An isoleucine at the very end of the target sequence stands out in this site, because it meets both the opening loop and the helices of a 63-residue minibinder. The target is an SH3b domain-containing protein from Streptomyces, and the sequence shown may be just one domain of it.

Target: MRKMTAALAAAGALALVVTVSQSAAAEGHGRGWYGVWADGVYVRDINAGNCIESPSTSNCPVIGQINSWDEVLVYCQIPGQSVGGNPYWVMVSPRGWDKYGIMSSYYVENSTNWIDGVPGPSGCVI

Starting binder: KVPFSLFLKLYEEGKMSAEDFNKMQQFMFLIAAGEEGEEAARERRALLRRLAEENPELFAYLQ

This is the structural model for those sequences.
């Protein structure tokens, strides 16, 4: 358990200046499997139009849905349309699907909007 | 490293086969799960090199 005096409010560690102690630290365990806390959560076609560049319910057509007993393999997170106050979307592969899609980070079982250790848009690379 | 969006573009434009696109997604599964070993990484890099031979814009991303 590491406590960070300088909160990870940005991609870099702010060791120097800041009295920004606070914003609550981001939570997460990096790329990997996360739960889903709601039923009927849409997973969407990441290949459509402008979806990956600007995720939203209008840019990203639904390709399926998952439920609170499912897990998703999270690869990267991308800012987009705010859902439930969470502006992030995650590129995921639900267990058993054998492909990636995208879903709102709002439904990922994690205590913060940004998921600690999961790369942002620059990490949506191979 | 190559942006996923570039692979999407190539696939949608018919410049990348479905087989190769599926292989790339499989490498992504391994990377996300922390399971890409030395052999898989070598296979991924070989695939990228082959794709770059037909799609020069990929050369900017080769190591």
């Amino acid at each position: 358990m590491r406590k960070m005096t300088a909160a990870l409010a940005a991609a870099g560690a702010l060791a120097l200046v800041v009295t920004v102690s606070q914003s609550a630290a981001a939570e997460g365990h990096g790329r990997g499997w996360y739960g889903v806390w709601a039923d009927g959560v849409y997973v969407r076609d990441i290949n459509a139009g402008n979806c990956i560049e600007s995720p939203s319910t209008s840019n990203c057509p639904v390709i399926g849905q998952i439920n609170s007993w499912d897990e998703v393999l999270v690869y990267c997170q991308i800012p987009g349309q705010s859902v439930g106050g969470n502006p992030y979307w995650v590129m995921v592969s639900p267990r058993g699907w054998d492909k990636y899609g995208i879903m709102s980070s709002y439904y990922v079982e994690n205590s913060t909007n940004w998921i600690d250790g999961v790369p942002g848009p620059s990490g949506c690379v191979i | 490293k190559v942006p996923f969006s570039l692979f999407l573009k190539l696939y949608e434009e018919g410049k990348m086969s479905a087989e190769d696109f599926n292989k790339m997604q499989q490498f992504m599964f391994l990377i996300a799960a922390g399971e890409e070993g030395e052999e898989a990484a070598r296979e991924r890099r070989a695939l990228l090199r082959r794709l770059a031979e037909e799609n020069p814009e990929l050369f900017a991303y080769l190591q």

That isoleucine is I126. The binder's opening loop runs alongside it, helix 1 reaches target N47, I52 and M91, and helix 2 lies across target L73, Y75 and Y100. All structures and binding effects described here come from computation, and none is an experimental measurement. Each round makes one replacement in the running best, initially the starting binder, and is judged against it.

## Round 1: V2M

Binder V2, in the opening loop, forms a backbone-to-backbone hydrogen bond with target I126. What happens with methionine here?

Prediction: The variant is predicted to bind more weakly, so V2 stays. No reliable bound arrangement emerges. Valine's branching near the backbone may favor the extended shape that this hydrogen bond needs.

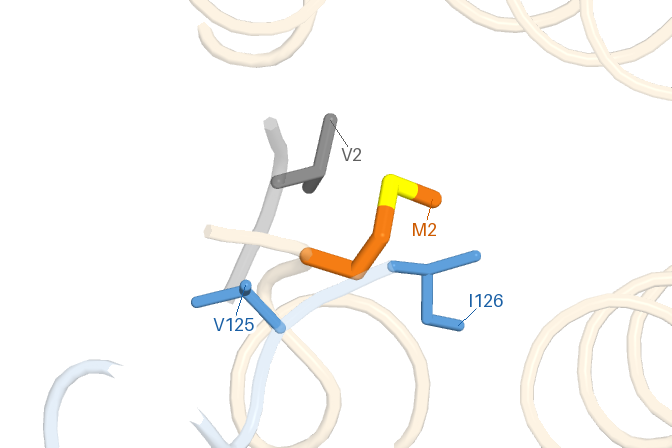
V2M overlaid on the earlier pose near target V125 and I126, with the old side chain gray, the new one orange and target residues blue. In every panel, a dashed line is a polar contact in that particular model; the text counts only contacts that most of the models share.

## Round 2: F4A

In helix 1, binder F4 rests against target M91 and shares a backbone hydrogen bond with target C124. Can alanine stand in?

Prediction: The replacement is predicted to be damaging, and F4 is kept. The binder cannot be placed with confidence. Alanine offers the same backbone groups, so the missing ring is the likely cause.

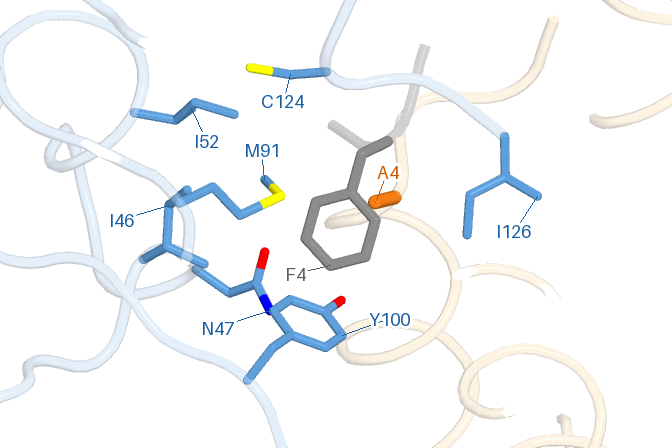
F4A among target residues including I46, M91 and C124.

## Round 3: F21S

Binder F21, in helix 2, only grazes target N47. What does a small, polar serine do here?

Prediction: F21S is a poorer predicted binder and is set aside. Its position on the target is uncertain. So light a contact explains little, although the ring may help hold the binder's helices together.

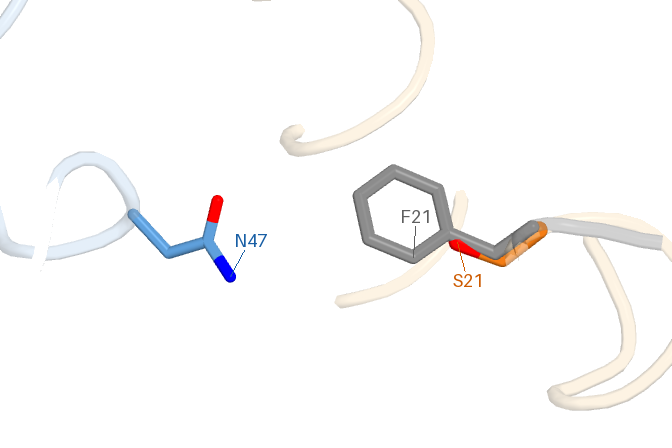
F21S laid onto the earlier pose, beside target N47.

## Round 4: L8S

Binder L8, in helix 1, lies against target N47 and I52. How does serine compare?

Prediction: This variant is predicted to bind far more tightly and becomes the running best. S8 gives up I52 but stays against N47 and now hydrogen-bonds to it. A small hydroxyl probably suits the polar asparagine better than a bulky hydrocarbon does.

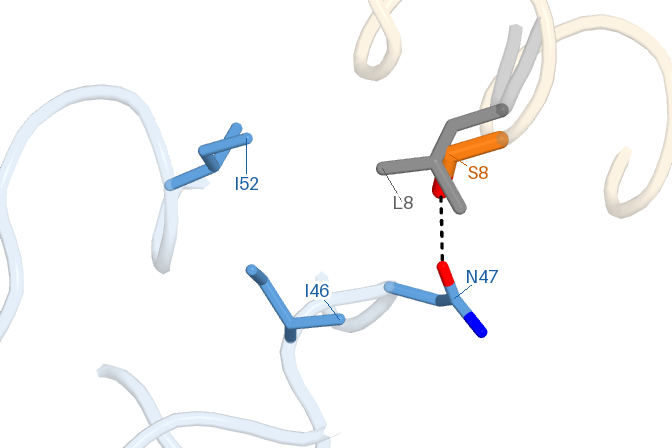
L8S with target I46, N47 and I52.

## Round 5: Q25V

From helix 2, binder Q25 contacts target K99 and Y100 and hydrogen-bonds to the Y100 backbone. What follows from a change to valine?

Prediction: Q25V is predicted to be severely damaging, so glutamine remains. No dependable complex is obtained. Valine's side chain cannot form the hydrogen bond and is less comfortable in a helix, and either could contribute.

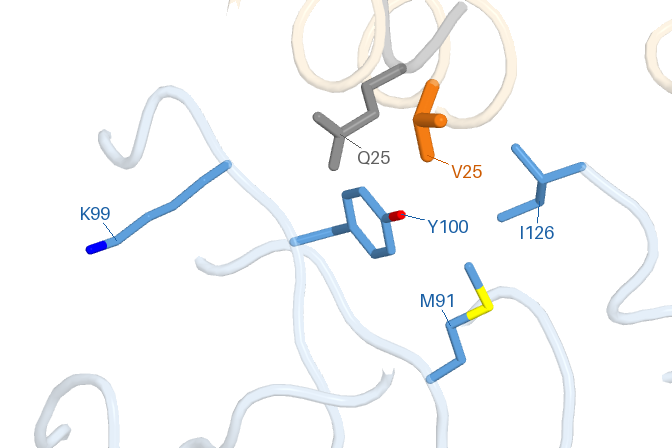
Q25V with target M91, K99, Y100 and I126.

## Round 6: F29Y

Binder F29, in helix 2, spans target strand residues L73 and S93 and loop residues D98, K99 and Y100. What if its ring gains a hydroxyl?

Prediction: The tyrosine variant is predicted to bind more weakly and is dropped. Y29 touches target W33 and L73, and its backbone hydrogen-bonds to Y100, while binder S5 gains contact with target I52. Packing against S93 and the D98 to Y100 stretch is lost, suggesting that the enlarged ring has to shift.

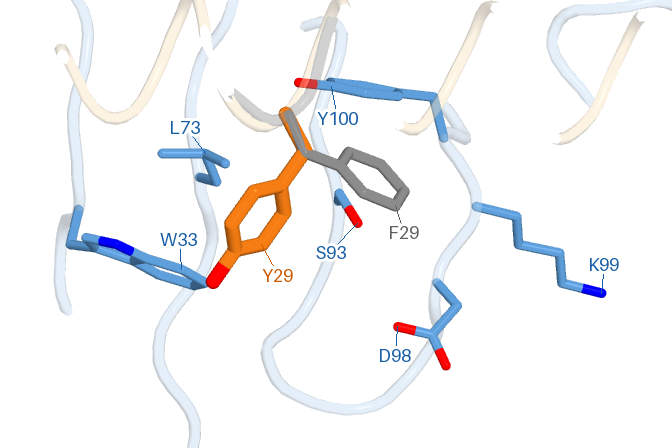
F29Y with target W33, L73, S93 and D98 to Y100.

## Round 7: F21Y

In the running best, binder F21 sits against target N47. How does tyrosine fare next to that asparagine?

Prediction: F21Y is a much poorer predicted binder, and F21 stays. Y21 hydrogen-bonds to N47, and contacts appear elsewhere with target R31, I52 and I126. However, binder K1, Q25 and F29 lose their packing against target I126, Y100 and K99, respectively. Accommodating the hydroxyl may tilt the binder at a cost that outweighs the new bond.

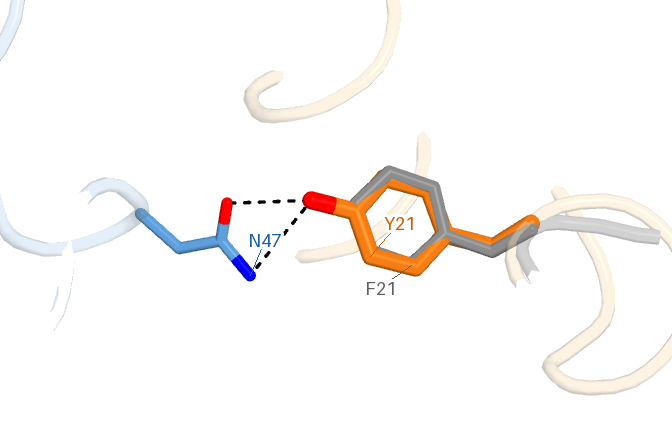
F21Y next to target N47.

## Round 8: R44M

Binder R44, in helix 3, just brushes target I126. What is the effect of an uncharged methionine?

Prediction: The variant is predicted to bind far more weakly, so R44 is retained. The binding mode becomes uncertain. The faint original contact does not account for this; arginine may instead support the binder's fold or charge balance.

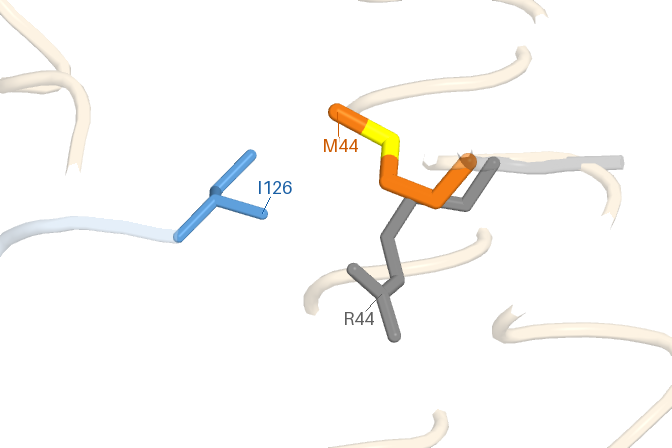
R44M near target I126.

## Round 9: V2I

Binder V2 still pairs its backbone with that of target I126. What does isoleucine change?

Prediction: V2I is predicted to be tolerated, with no clear gain, and valine stays. The backbone bond persists, and binder S5 picks up target I52. Unlike methionine, isoleucine branches where valine does, which may preserve the loop's shape.

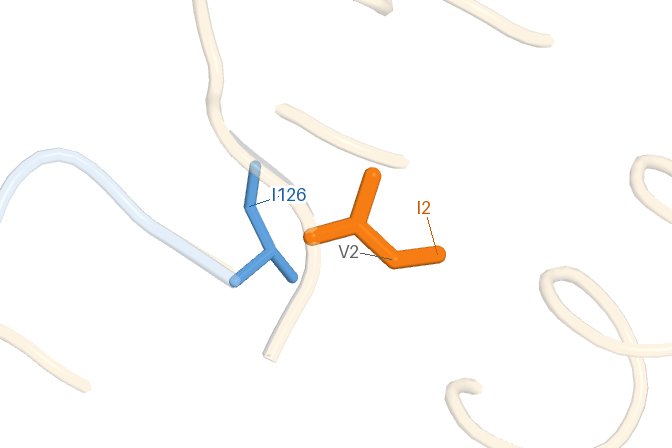
V2I alongside target I126.

## Round 10: F7Y

Binder F7, in helix 1, leans on target I126. Does a change to tyrosine matter?

Prediction: Predicted binding is about the same, and the running best keeps F7. Y7 still meets I126, which also gains contact with binder I31 and R44. The shared ring probably does the work, with room to spare for a hydroxyl.

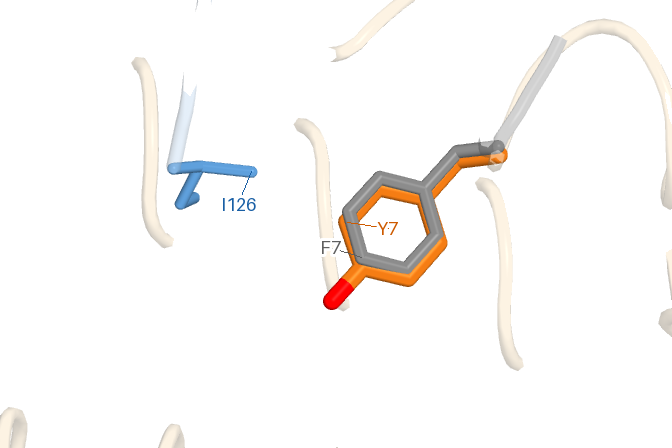
F7Y beside target I126.

## Round 11: K1I

Binder K1 lies along target V125 and I126. How does isoleucine do beside these hydrophobic neighbors?

Prediction: K1I is a poorer predicted binder and is not carried forward. I1 holds V125 but loses I126, although binder S5 gains target I52. A shorter, branched side chain may lack the reach to cover both neighbors.

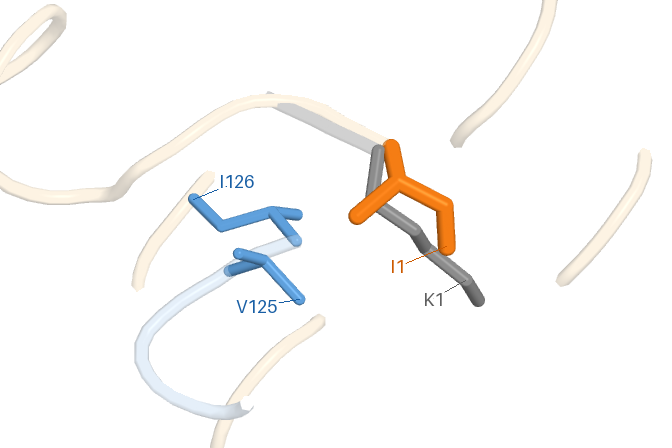
K1I with target V125 and I126.

## Round 12: F29K

The ring of binder F29 covers target L73, S93, D98, K99 and Y100. What happens when lysine takes its place?

Prediction: The replacement is predicted to be advantageous and joins L8S in the running best. K29 packs against L73, S93 and Y100, hydrogen-bonds to the backbone of target W97, and bonds through its own backbone to Y100. Binder Q26 gains a hydrogen bond to the D98 backbone, while binder S5 and A32 reach target I52 and R31, respectively. Lysine's flexible carbon chain probably preserves the useful packing while letting helix 2 settle against the target loop.

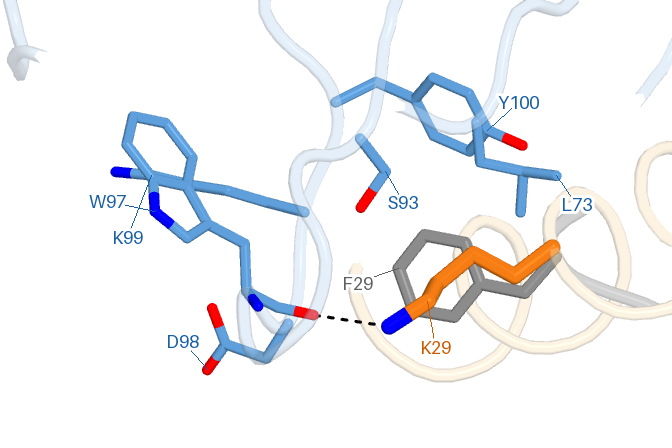
F29K with target L73, S93 and W97 to Y100.

## Round 13: M28K

Binder M28, in helix 2, nestles among target Y75, M91, Y100 and I126, with its backbone hydrogen-bonded to Y100. How does lysine fare here?

Prediction: M28K is predicted to bind much more weakly, so methionine remains. No trustworthy placement is found. The likely problem is burying a charge in a hydrophobic pocket with no acidic partner.

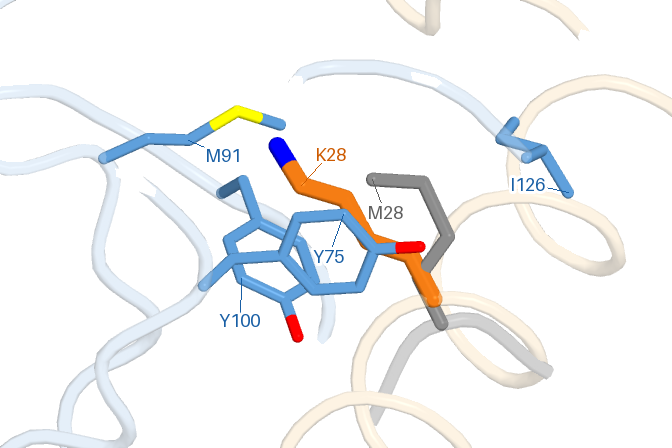
M28K overlaid on the earlier pose, among target Y75, M91, Y100 and I126.

## Round 14: K29P

Binder K29 touches target L73, S93 and Y100 and forms hydrogen bonds with target W97 and Y100. What does proline do in its place?

Prediction: K29P is predicted to be damaging, and lysine is kept. P29 contacts only L73. Binder Q25 loses its hold on target K99 and Y100, although binder I31 gains target I126. Proline lacks a backbone NH and may distort helix 2, which would explain losses a turn away.

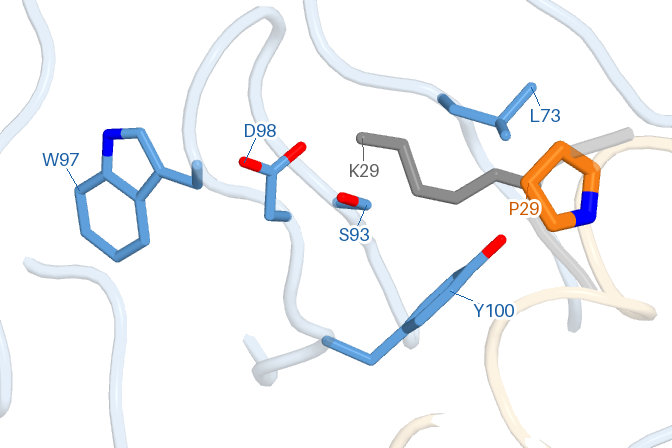
K29P with target L73, S93, W97, D98 and Y100.

## Round 15: K29A

The side chain of binder K29 extends past target L73 and S93 to the W97 backbone. What about alanine, which is small and favors helices?

Prediction: K29A is a far poorer predicted binder and is discarded. A29 makes only glancing contact with target L73 and Y100, and binder Q26 loses its bond to target D98. A methyl group seems too small to fill this space.

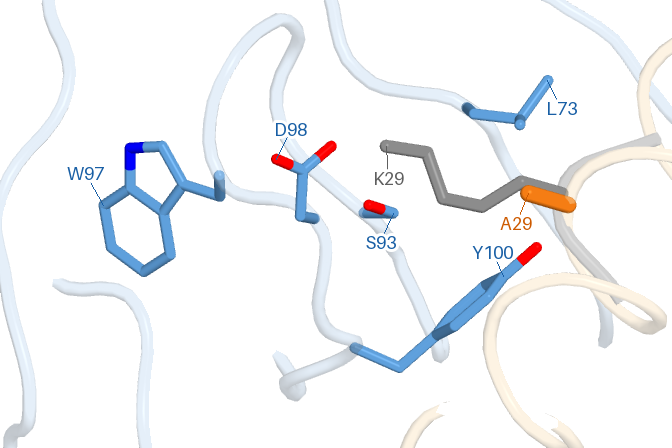
K29A amid target L73, S93, W97, D98 and Y100.

## Round 16: K29I

Binder K29 combines packing against target L73, S93 and Y100 with a bond to the target's W97 backbone. How does a purely hydrocarbon isoleucine compare?

Prediction: The variant is predicted to bind about as tightly, and K29 stays. I29 lacks the W97 bond, but it retains the packing, adds target D98 and keeps the backbone bond to Y100. Fit therefore seems to matter more here than positive charge.

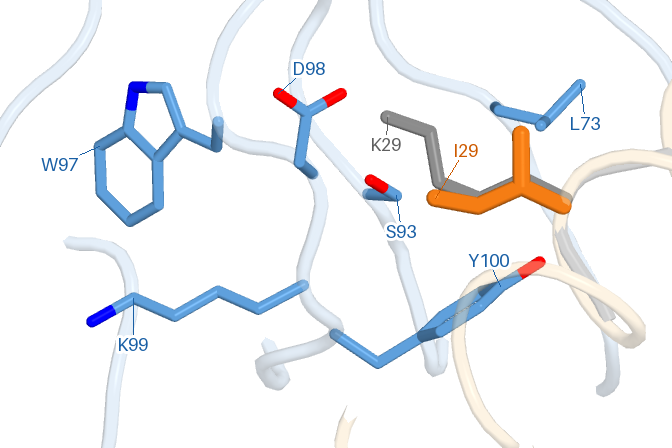
K29I with target L73, S93 and W97 to Y100.

## Round 17: P3I

Binder P3, in the opening loop, makes only faint contact with target C124 and V125. What comes of placing isoleucine here?

Prediction: P3I is predicted to be highly damaging, so proline is retained. The variant has no well-defined position on the target. Direct contacts do not explain this, but proline's rigidity may align binder V2 and F4 for their backbone hydrogen bonds.

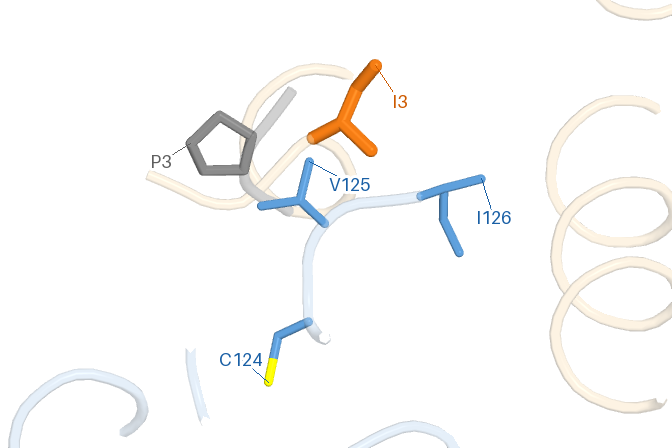
P3I laid onto the earlier pose, near target C124, V125 and I126.

## Round 18: Q25V with K29 present

Binder Q25 still touches target K99 and Y100 and bonds to the Y100 backbone. How does valine fare now that binder K29 sits one turn away?

Prediction: This variant is predicted to bind far more weakly, and Q25 stays. V25 keeps the packing but not the hydrogen bond. Also lost are the bonds from binder Q26 to target D98 and from the K29 backbone to Y100, and the contact of binder F21 with target N47. Glutamine's bond may anchor this whole stretch of helix.

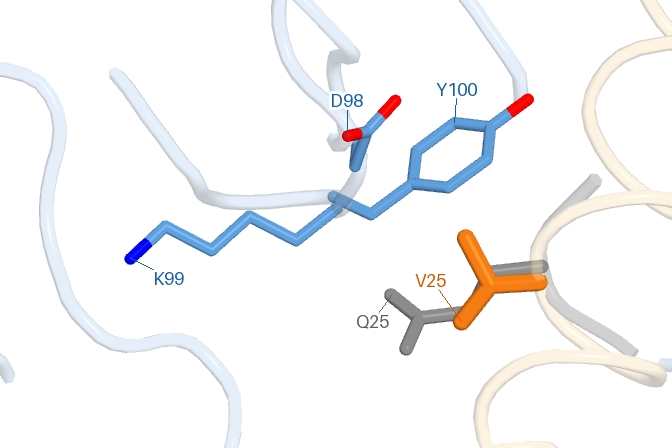
Q25V beside target D98, K99 and Y100.

## Round 19: K1Q

Binder K1 continues to rest against target V125 and I126. What happens with a neutral glutamine?

Prediction: K1Q is predicted to be tolerated, with little change, so the running best keeps lysine. Q1 maintains both contacts. Taken with K1I, this suggests that a long, flexible, polar side chain matters more than its charge.

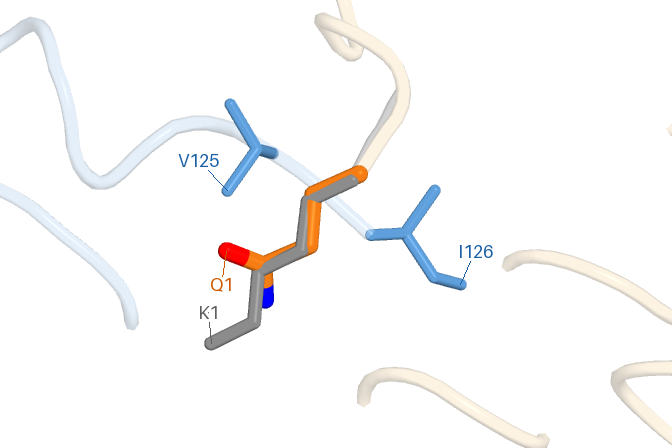
K1Q with target V125 and I126.

## What the predictions favor

The best design overall carries L8S and F29K and is predicted to bind far more tightly than the starting binder, with a confidently modelled interface.

Final binder: KVPFSLFSKLYEEGKMSAEDFNKMQQFMKLIAAGEEGEEAARERRALLRRLAEENPELFAYLQ

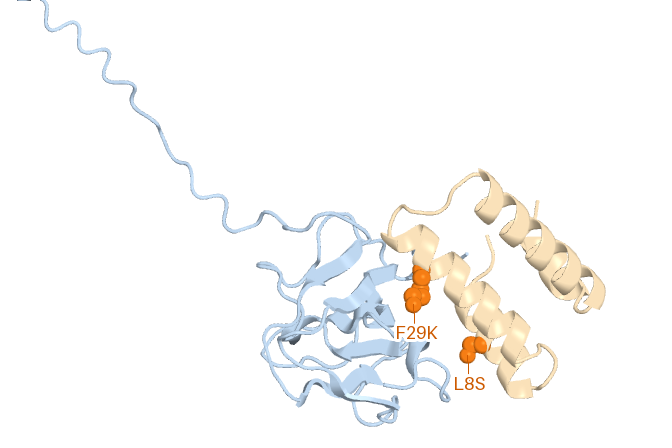
The final complex, with the target pale blue, the binder pale orange and the side chains changed by L8S and F29K as orange spheres.

Along the target's tail, C124 to I126, the predictions favor backbone pairing through binder positions 2 and 4. They prefer lysine or glutamine to isoleucine at position 1, and valine or isoleucine to methionine at 2, followed by proline at 3 and phenylalanine at 4. Either phenylalanine or tyrosine serves at binder position 7.

Beside target N47, they strongly favor a small, hydrogen-bonding serine over leucine at binder position 8. That preference for a hydroxyl does not extend to binder position 21, where phenylalanine outperforms both serine and tyrosine.

Around target Y100, they favor a hydrogen-bonding glutamine at binder position 25, a hydrophobic methionine at 28, and a sizeable non-aromatic side chain, lysine or isoleucine, at 29. They argue against valine at 25, a buried lysine at 28, and alanine, proline or tyrosine at 29. They also caution against treating light contact as freedom to change a residue: binder P3 and R44 scarcely meet the target, yet the replacement tried at each sharply weakens predicted binding.